# Minibinder variants against an HTH arsR-type domain-containing protein from Actinomycetota

Target sequence: MHALDILGDPVRRRLVEVLAQGPQPAGALVDLVGGEFAISQPAISRHLRLLRENGFADADIDGTRRIYHLRADGLDAAAAYLERLRSPMSQRLDALHTEIARGRSSRRREAAVAEPDHEAAASGIPITPAQEAS

Starting binder: SKEEEDKEKAKEELKEQEEKLELALNLYKEGEISADEASILIVLIAAQAGYFISKVSNSEELKKKARKNYEKYKEKLKKLQ

Here is the predicted structure of the unmutated complex.
């Protein structure tokens, strides 16, 4: 997912968080986010450029200031991903089909069927003897 | 009035934001998405809501509520890891 590539960086995530609260002058973003991450103004400017080039942010000139704001293109990536997810019945049907055909996936789901199977991974004991043994 | 209509639209967006945040968290719980994917979705859902509220209303109250919802779900995800 395009958004996952760009927002994999915590600084860029933080910039998006701040801009979600409203437009901000470039200097305010440098002061706030640069201060939080202890990174330079050129580094923040590079992150802002990447956000702009990839459709998450844009800048308008207001007198002598560059004002950044979120851009719909990047936010549309979230909407597109959520659109795939907005059919929870389709996903529940897929999960049901997986349960029926679970011979293929039961190796990974064996512990999950027993619930807190993190602990039960100690052995193939059916119910939760590992939990009881702890 | 137009102002009241816009404020109601912003309130509806807050409700939709929370529903989408809950969906993202549940998809993580169900193993459908990774923790990184859930974290990114939570940020994007919050940003979309904040963008809409800022465009439709000058309500600092509603923007603050959107931020609180984001922080709540960010923390919920952290605790599940």
């Amino acid at each position: 997912m395009h958004a996952l590539d760009i927002l994999g960086d915590p600084v860029r995530r933080r910039l998006v968080e701040v801009l979600a609260q409203g437009p901000q002058p470039a200097g305010a973003l440098v002061d706030l986010v640069g201060g939080e991450f202890a990174i330079s103004q050129p580094a923040i400017s590079r992150h802002l450029r990447l956000l702009r080039e990839n459709g998450f942010a844009d800048a308008d000139i207001d007198g002598t200031r560059r004002i950044y704001h979120l851009r719909a293109d990047g936010l549309d990536a979230a909407a597109a991903y959520l659109e795939r997810l907005r059919s929870p019945m389709s996903q529940r049907l897929d999960a049901l089909h997986t349960e029926i055909a679970r011979g293929r996936s039961s190796r990974r789901r064996e512990a999950a069927v027993a619930e807190p199977d993190h602990e039960a991974a100690a052995s193939g004991i059916p119910i939760t003897p590992a939990q009881e043994a702890s | 009035s137009k102002e009241e209509e816009d404020k109601e639209k912003a309130k509806e967006e807050l409700k939709e934001q929370e529903e989408k945040l809950e969906l993202a968290l549940n998809l993580y719980k169900e193993g459908e998405i990774s923790a990184d994917e859930a974290s990114i979705l939570i940020v994007l859902i919050a940003a979309q809501a904040g963008y809409f509220i800022s465009k439709v209303s000058n309500s600092e109250e509603l923007k603050k509520k959107a931020r609180k919802n984001y922080e709540k779900y960010k923390e919920k995800l952290k605790k599940l890891q």

All structures and outcomes below are computed predictions, and none rests on a binding measurement.

## Binder helices 1 and 2

After K20R and Q48D, the mutant was predicted to bind far more loosely than the starting design, which served as the first reference. Binder Lys20, in helix 1, had made no consistent contact, and Gln48, in helix 2, had only grazed target Leu75 and Ala79. The mutant could not be placed reliably on the target. An aspartate may be unwelcome beside those nonpolar residues and the acidic target Asp76, but the two replacements were not tested separately.

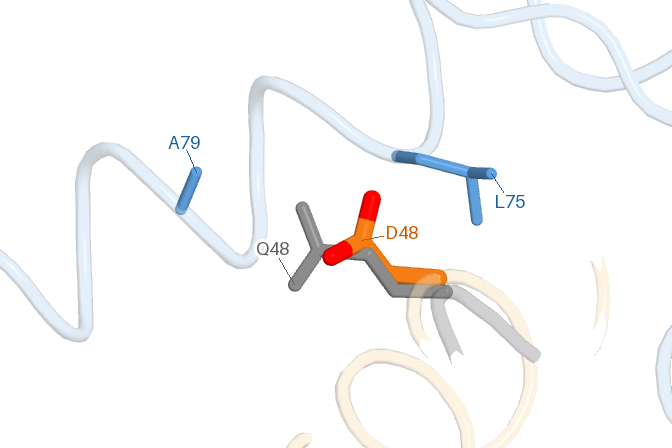
Q48D laid onto the earlier pose near target Leu75 and Ala79, with the old side chain gray, the new one orange and target residues blue. Only one of the repeated predictions is pictured each time, with dashes for its possible hydrogen bonds; the text follows the consensus of the predictions, so the two can differ.

## The edge at target Ala20 and Gln21

On a quick pass, S54R seemed to help predicted binding. Binder Ser54, in helix 2, had hardly reached target Ala20 and Gln21. In a shifted pose, the arginine donated a hydrogen bond to the Gln21 backbone, so its greater length probably bridged a gap that serine could not. This mutant became the reference.

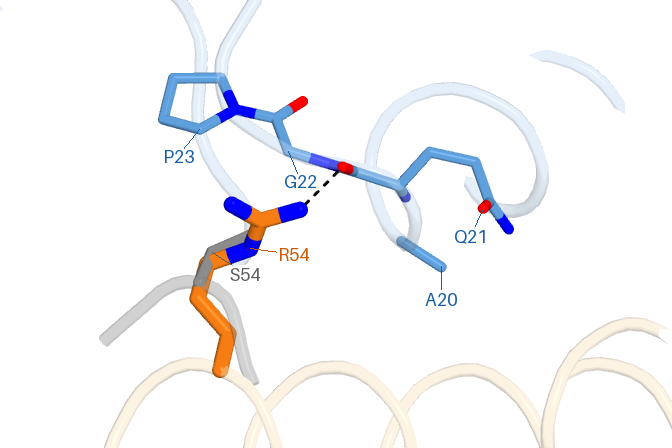
S54R with target Ala20, Gln21, Gly22 and Pro23.

E13M, G50I and Y70V together were predicted to improve binding, and all three were carried forward. Binder Gly50 had skimmed target Ala20, whereas isoleucine supplied a nonpolar side chain that packed against both Ala20 and Gln21. In helix 3, Val70 gave up the hydrogen bond and most of the packing that Tyr70 had made with target Glu17. Position 13 had no lasting contact before or after.

The binder also moved. Its Lys20 and Leu41 met target Leu82 and Tyr81, respectively, and its Arg54 bonded to the Ala20 backbone, while contacts with target Leu75 and Asp76 were lost. Filling the space at position 50 is a plausible contribution, though no single replacement can take the credit.

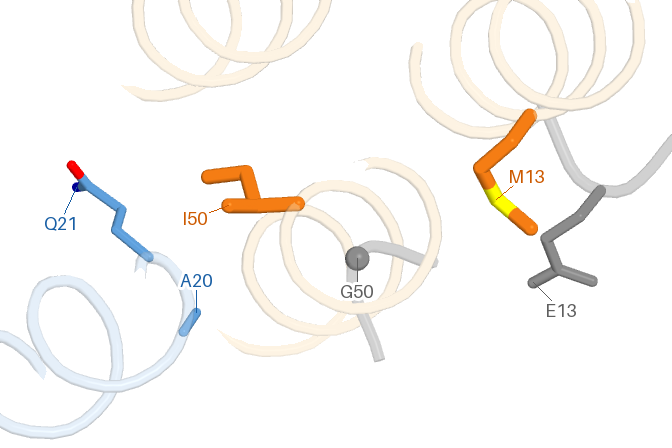
G50I and E13M, with target Ala20 and Gln21.

When A46G was evaluated, the mutant was predicted to bind more strongly than the reference, and it took over that role. Neither alanine nor glycine at this helix 2 position held a contact with the target. The pose shifted, but the contacts do not explain the gain, particularly as glycine usually makes a helix less stable.

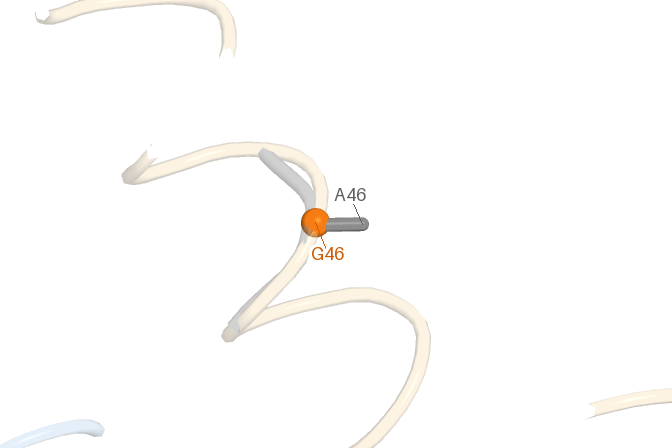
A46G, with the old binder laid onto the new pose and no target residue near enough to draw.

In this model, R54S with E71S appeared to leave the binder worse at binding the target, so the pair was dropped. Binder Arg54 had bonded to the Ala20 backbone and lain against target Gln21 and Gly22, while serine only brushed Ala20 and Gln21. Ser71, in helix 3, removed a negative charge from beside target Glu17, which would ordinarily be helpful. The lost reach at position 54 was the likelier cause, in line with the earlier S54R result.

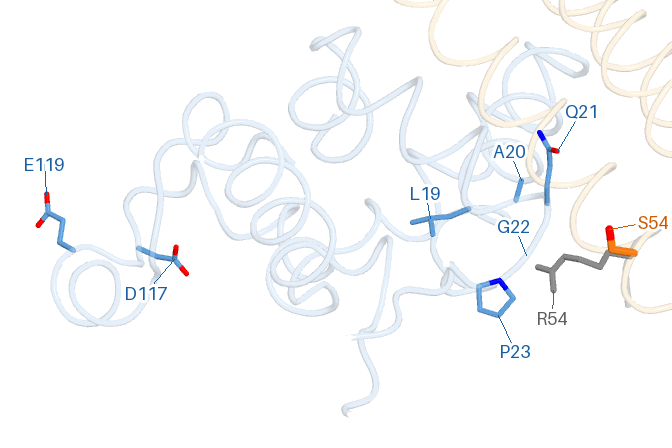
R54S with the target stretch from Leu19 to Pro23.

## The polar rim at target Glu17 and Asp76

After K74H, the binder was predicted to bind more loosely than the reference. Its Lys74, in helix 3, had formed a salt bridge with target Glu17. Histidine is shorter and mostly uncharged at neutral pH, and it scarcely reached the glutamate. The pose shifted, and binder Arg54 also lost its packing against target Gln21. This lone replacement suggested that the salt bridge was worth having, and Lys74 stayed.

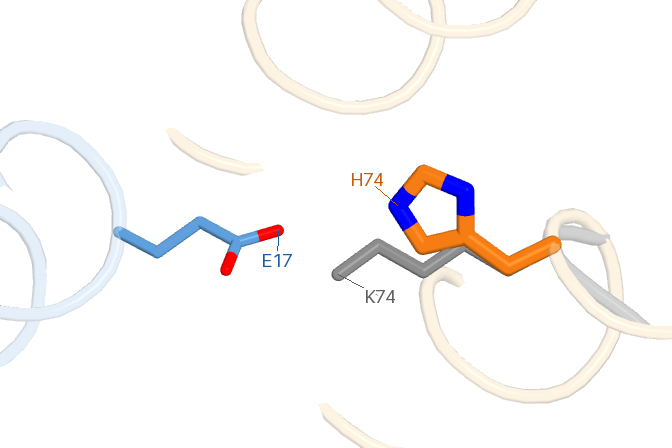
K74H near target Glu17, with the old binder laid onto the new pose.

A quick pass on Q48L, R54K and E60N indicated that they hurt predicted binding severely. Binder Gln48 had by now been packing against target Leu75 and hydrogen bonding to Asp76. Leucine packed against Ala72 and Leu75 but had no polar group for that bond. Lys54 lost the arginine's backbone bond and only grazed target Gln21, Gly22 and Pro23, while position 60 remained out of contact. The binder adopted a different pose, perhaps because two polar anchors went at once. None of the three was kept.

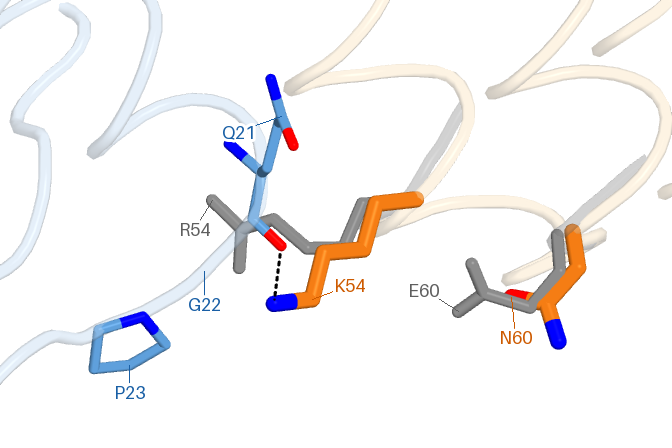
R54K and E60N, with target Gln21, Gly22 and Pro23 and the old binder laid onto the new pose.

## The patch at target Leu4 and Leu7 and the binder's periphery

I40S, R54S and K68I together were predicted to impair binding and were set aside. Binder Ile40, in helix 2, had rested on target Leu4 and Leu7. Serine stayed against both and added hydrogen bonds to the backbone of Leu7 and Gly8, and the shifted binder brought its Ser39 and Val43 against target Arg13 and Val16. However, Ser54 lost all of the arginine's contacts, and position 68 had none either way. The new bonds apparently did not make up for shortening two interface side chains.

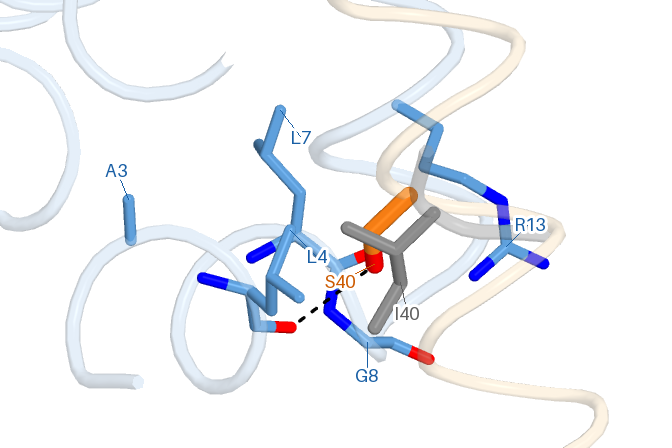
I40S with target Ala3, Leu4, Leu7, Gly8 and Arg13.

The mutant evaluated next carried E37K, I40E and L44M, and was expected to bind far more weakly than the reference. Binder Glu37 had packed against target Leu4 and hydrogen bonded to Tyr81, Ile40 had covered Leu4 and Leu7, and Leu44 had contacted Leu7 and Ala78. No dependable pose emerged, and the mutant was discarded. Placing a glutamate on two leucines may have been costly, although the charge reversal at 37 or the longer side chain at 44 could also have contributed.

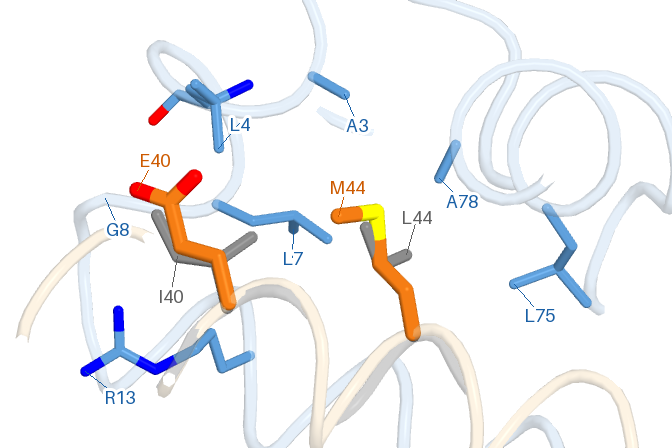
L44M and I40E laid onto the earlier pose, with target residues including Leu4, Leu7, Leu75 and Ala78.

In this model, E71D appeared to leave the binder about as good at binding as the reference. Binder Glu71 had sat close to the like charge of target Glu17, and the shorter aspartate withdrew from it without finding another partner. That repulsion was probably minor, and Glu71 was retained.

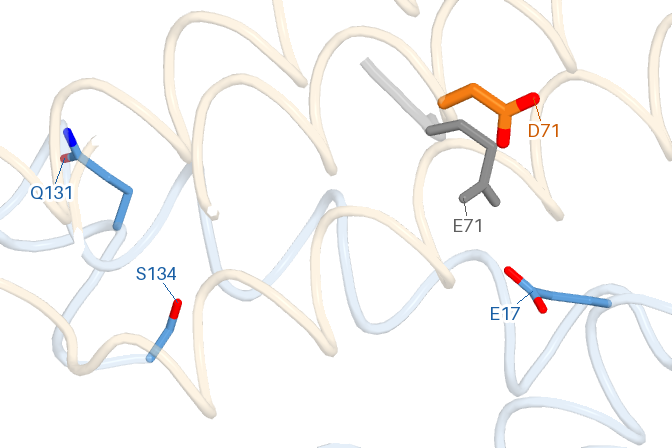
E71D with target Glu17, Gln131 and Ser134.

After I33V, the binder was expected to bind much as before. Its Ile33 lay in a loop and made only glancing contact with target Leu85, as did the valine, despite a shift in pose. One methyl group seemed to matter little at this margin, and the reference was unchanged.

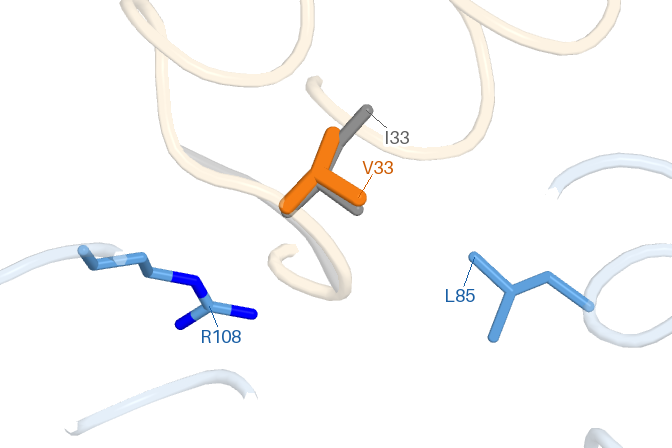
I33V with target Leu85 and Arg108, the old binder laid onto the new pose.

On a quick pass, E37V, I40A and F52H seemed to hurt predicted binding. Binder Val37 lost the hydrogen bond to target Tyr81 and nearly all contact with Leu4, and Ala40 kept Leu7 but no longer packed against Leu4. His52 gained a hydrogen bond to target Asp76, where phenylalanine had made no regular contact. Further along helix 2, Ile50 and Arg54 both stopped packing against target Gln21. Uncovering Leu4 may have outweighed the new bond, and the set was not adopted.

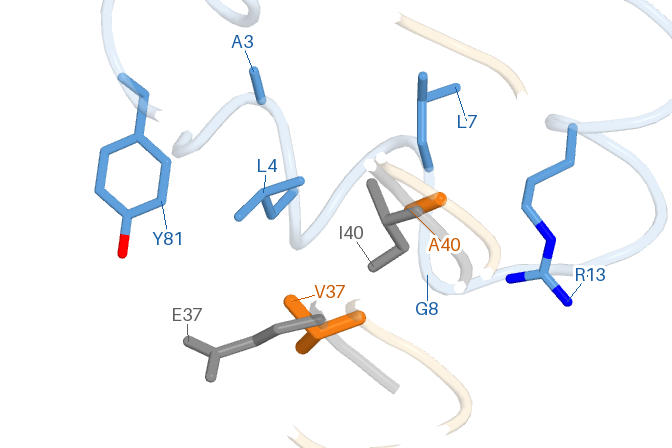
I40A and E37V with target residues including Leu4, Leu7 and Tyr81.

## The target-facing side of binder helix 2

R54Y made little difference to predicted binding. The tyrosine gave up the arginine's bond to the Ala20 backbone but spread its ring over target Gln21, Gly22 and Pro23. As the pose shifted, binder Tyr51 met Ala20 and binder Lys63 bonded to the Gln21 backbone. These gains may have offset the loss, suggesting that position 54 needed substantial contact with this edge more than a positive charge. Arg54 remained in the reference.

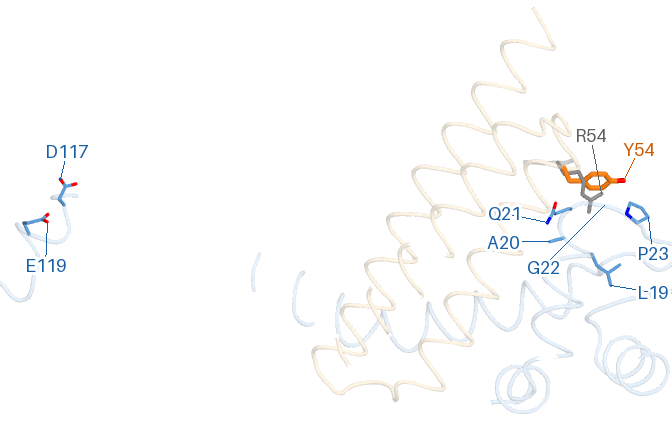
R54Y with the target stretch from Leu19 to Pro23.

Evaluation of L44W gave a binder predicted to bind far more weakly than the reference. Its Leu44 had sat against target Leu7 and Ala78, and with tryptophan there the complex had no trustworthy pose. The rigid double ring was probably too large for the space between the two proteins. It was not carried forward.

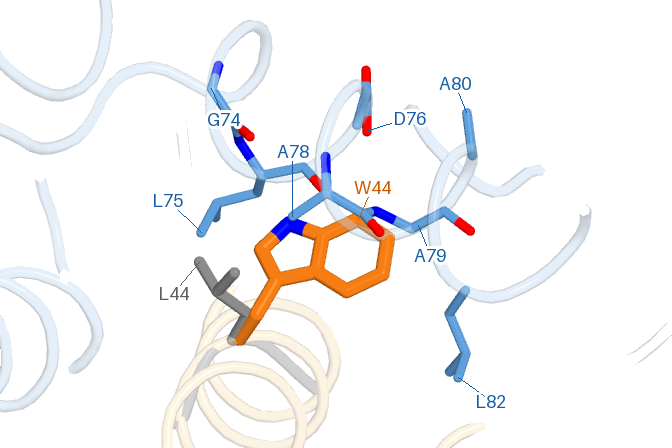
L44W laid onto the earlier pose, with target residues including Leu75, Ala78, Ala79 and Leu82.

In this model, I40S alone appeared to leave the binder much worse at binding the target, and Ile40 stayed. The isoleucine's packing against target Leu4 and Leu7 disappeared, and this time serine found no stable contact. The binder shifted, and its Ile50, Arg54 and Arg67 all lost interactions with target Gln21. The backbone bonds seen in the earlier Ser40 mutant were therefore not a dependable substitute, and a sizeable nonpolar side chain here seemed to help seat the whole binder.

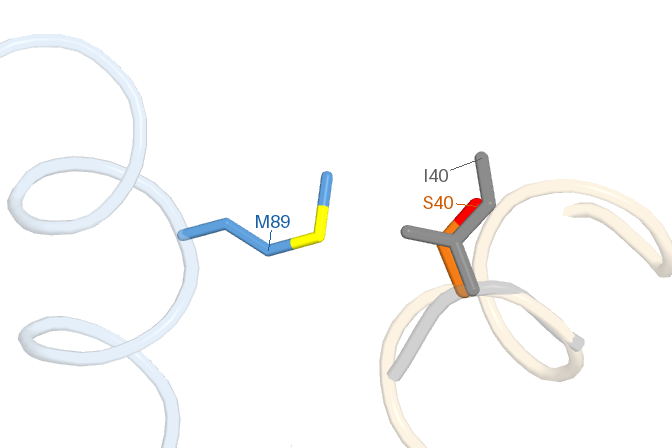
I40S with target Met89, the old binder laid onto the new pose.

After L44A and R67N, the binder was predicted to bind far more tightly than the reference, and both replacements were kept. Binder Ala44 only lightly touched target Leu7, Leu75 and Ala78, in place of leucine's packing against Leu7 and Ala78. In helix 3, Asn67 kept a hydrogen bond to target Gln21 but not the arginine's packing. The pose shifted so that binder Ile45 met target Ala79 and Ala47 met Leu75, while Ile50 left Gln21 and Tyr51 left Leu75. A small residue at 44 may have let helix 2 settle closer, which would fit the poor results with tryptophan and with the methionine-containing mutant. Its effect cannot be separated from that of R67N, however.

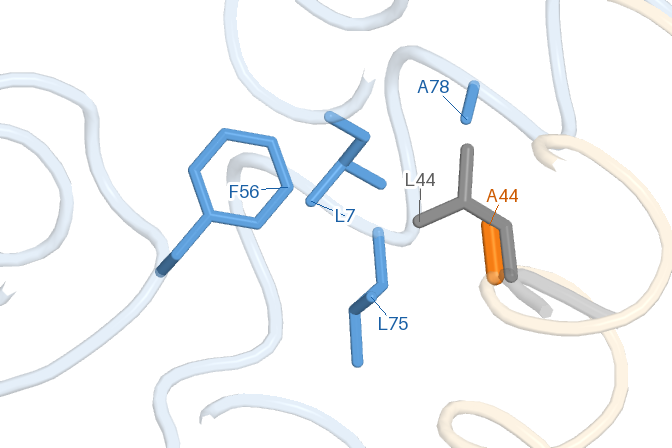
L44A with target Leu7, Phe56, Leu75 and Ala78.

## The whole interface

That last mutant was the best design overall. It carried E13M, L44A, A46G, G50I, S54R, R67N and Y70V, had a confidently modelled interface, and was predicted to bind far better than the starting design.

Final binder: SKEEEDKEKAKEMLKEQEEKLELALNLYKEGEISADEASILIVAIGAQAIYFIRKVSNSEELKKKANKNVEKYKEKLKKLQ

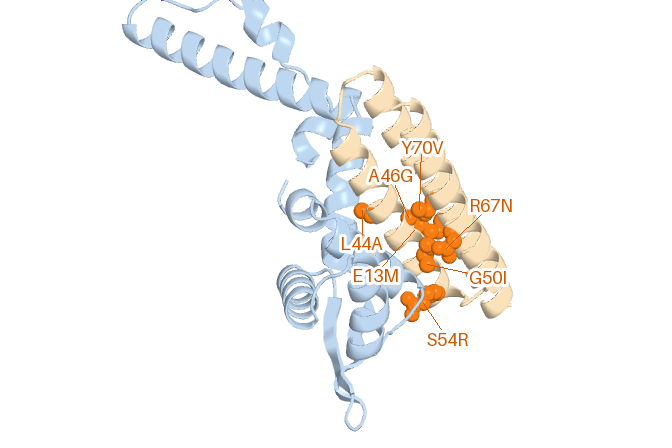
The final complex, with the target pale blue, the binder pale orange and the side chains that differ from the start as orange spheres.

The predictions favored a mostly nonpolar helix 2 lying along the target. Binder Ile40, on target Leu4 and Leu7, had the clearest support. Leu41, Ile45 and Ala47 covered the target helix from Leu75 to Leu82, with Leu23 and Leu27 of helix 1 extending the contact to Arg86 and Leu85, although these five were never varied. Small residues were favored at 44 and 46 and isoleucine at 50, with only Gly46 tested alone.

Around that core, the predictions favored a large side chain at binder position 54, either arginine or tyrosine, reaching the edge at target Gln21, and Lys74 paired with target Glu17. Binder Gln48 and Asn67 supplied hydrogen bonds to target Asp76 and Gln21. Replacing Gln48 or Glu37 fared poorly, though always alongside other changes, while conservative replacements at 33 and 71 mattered little. The choices the predictions disfavored most clearly were a small or polar residue at 40, a bulky ring at 44, serine at 54 and loss of the lysine at 74.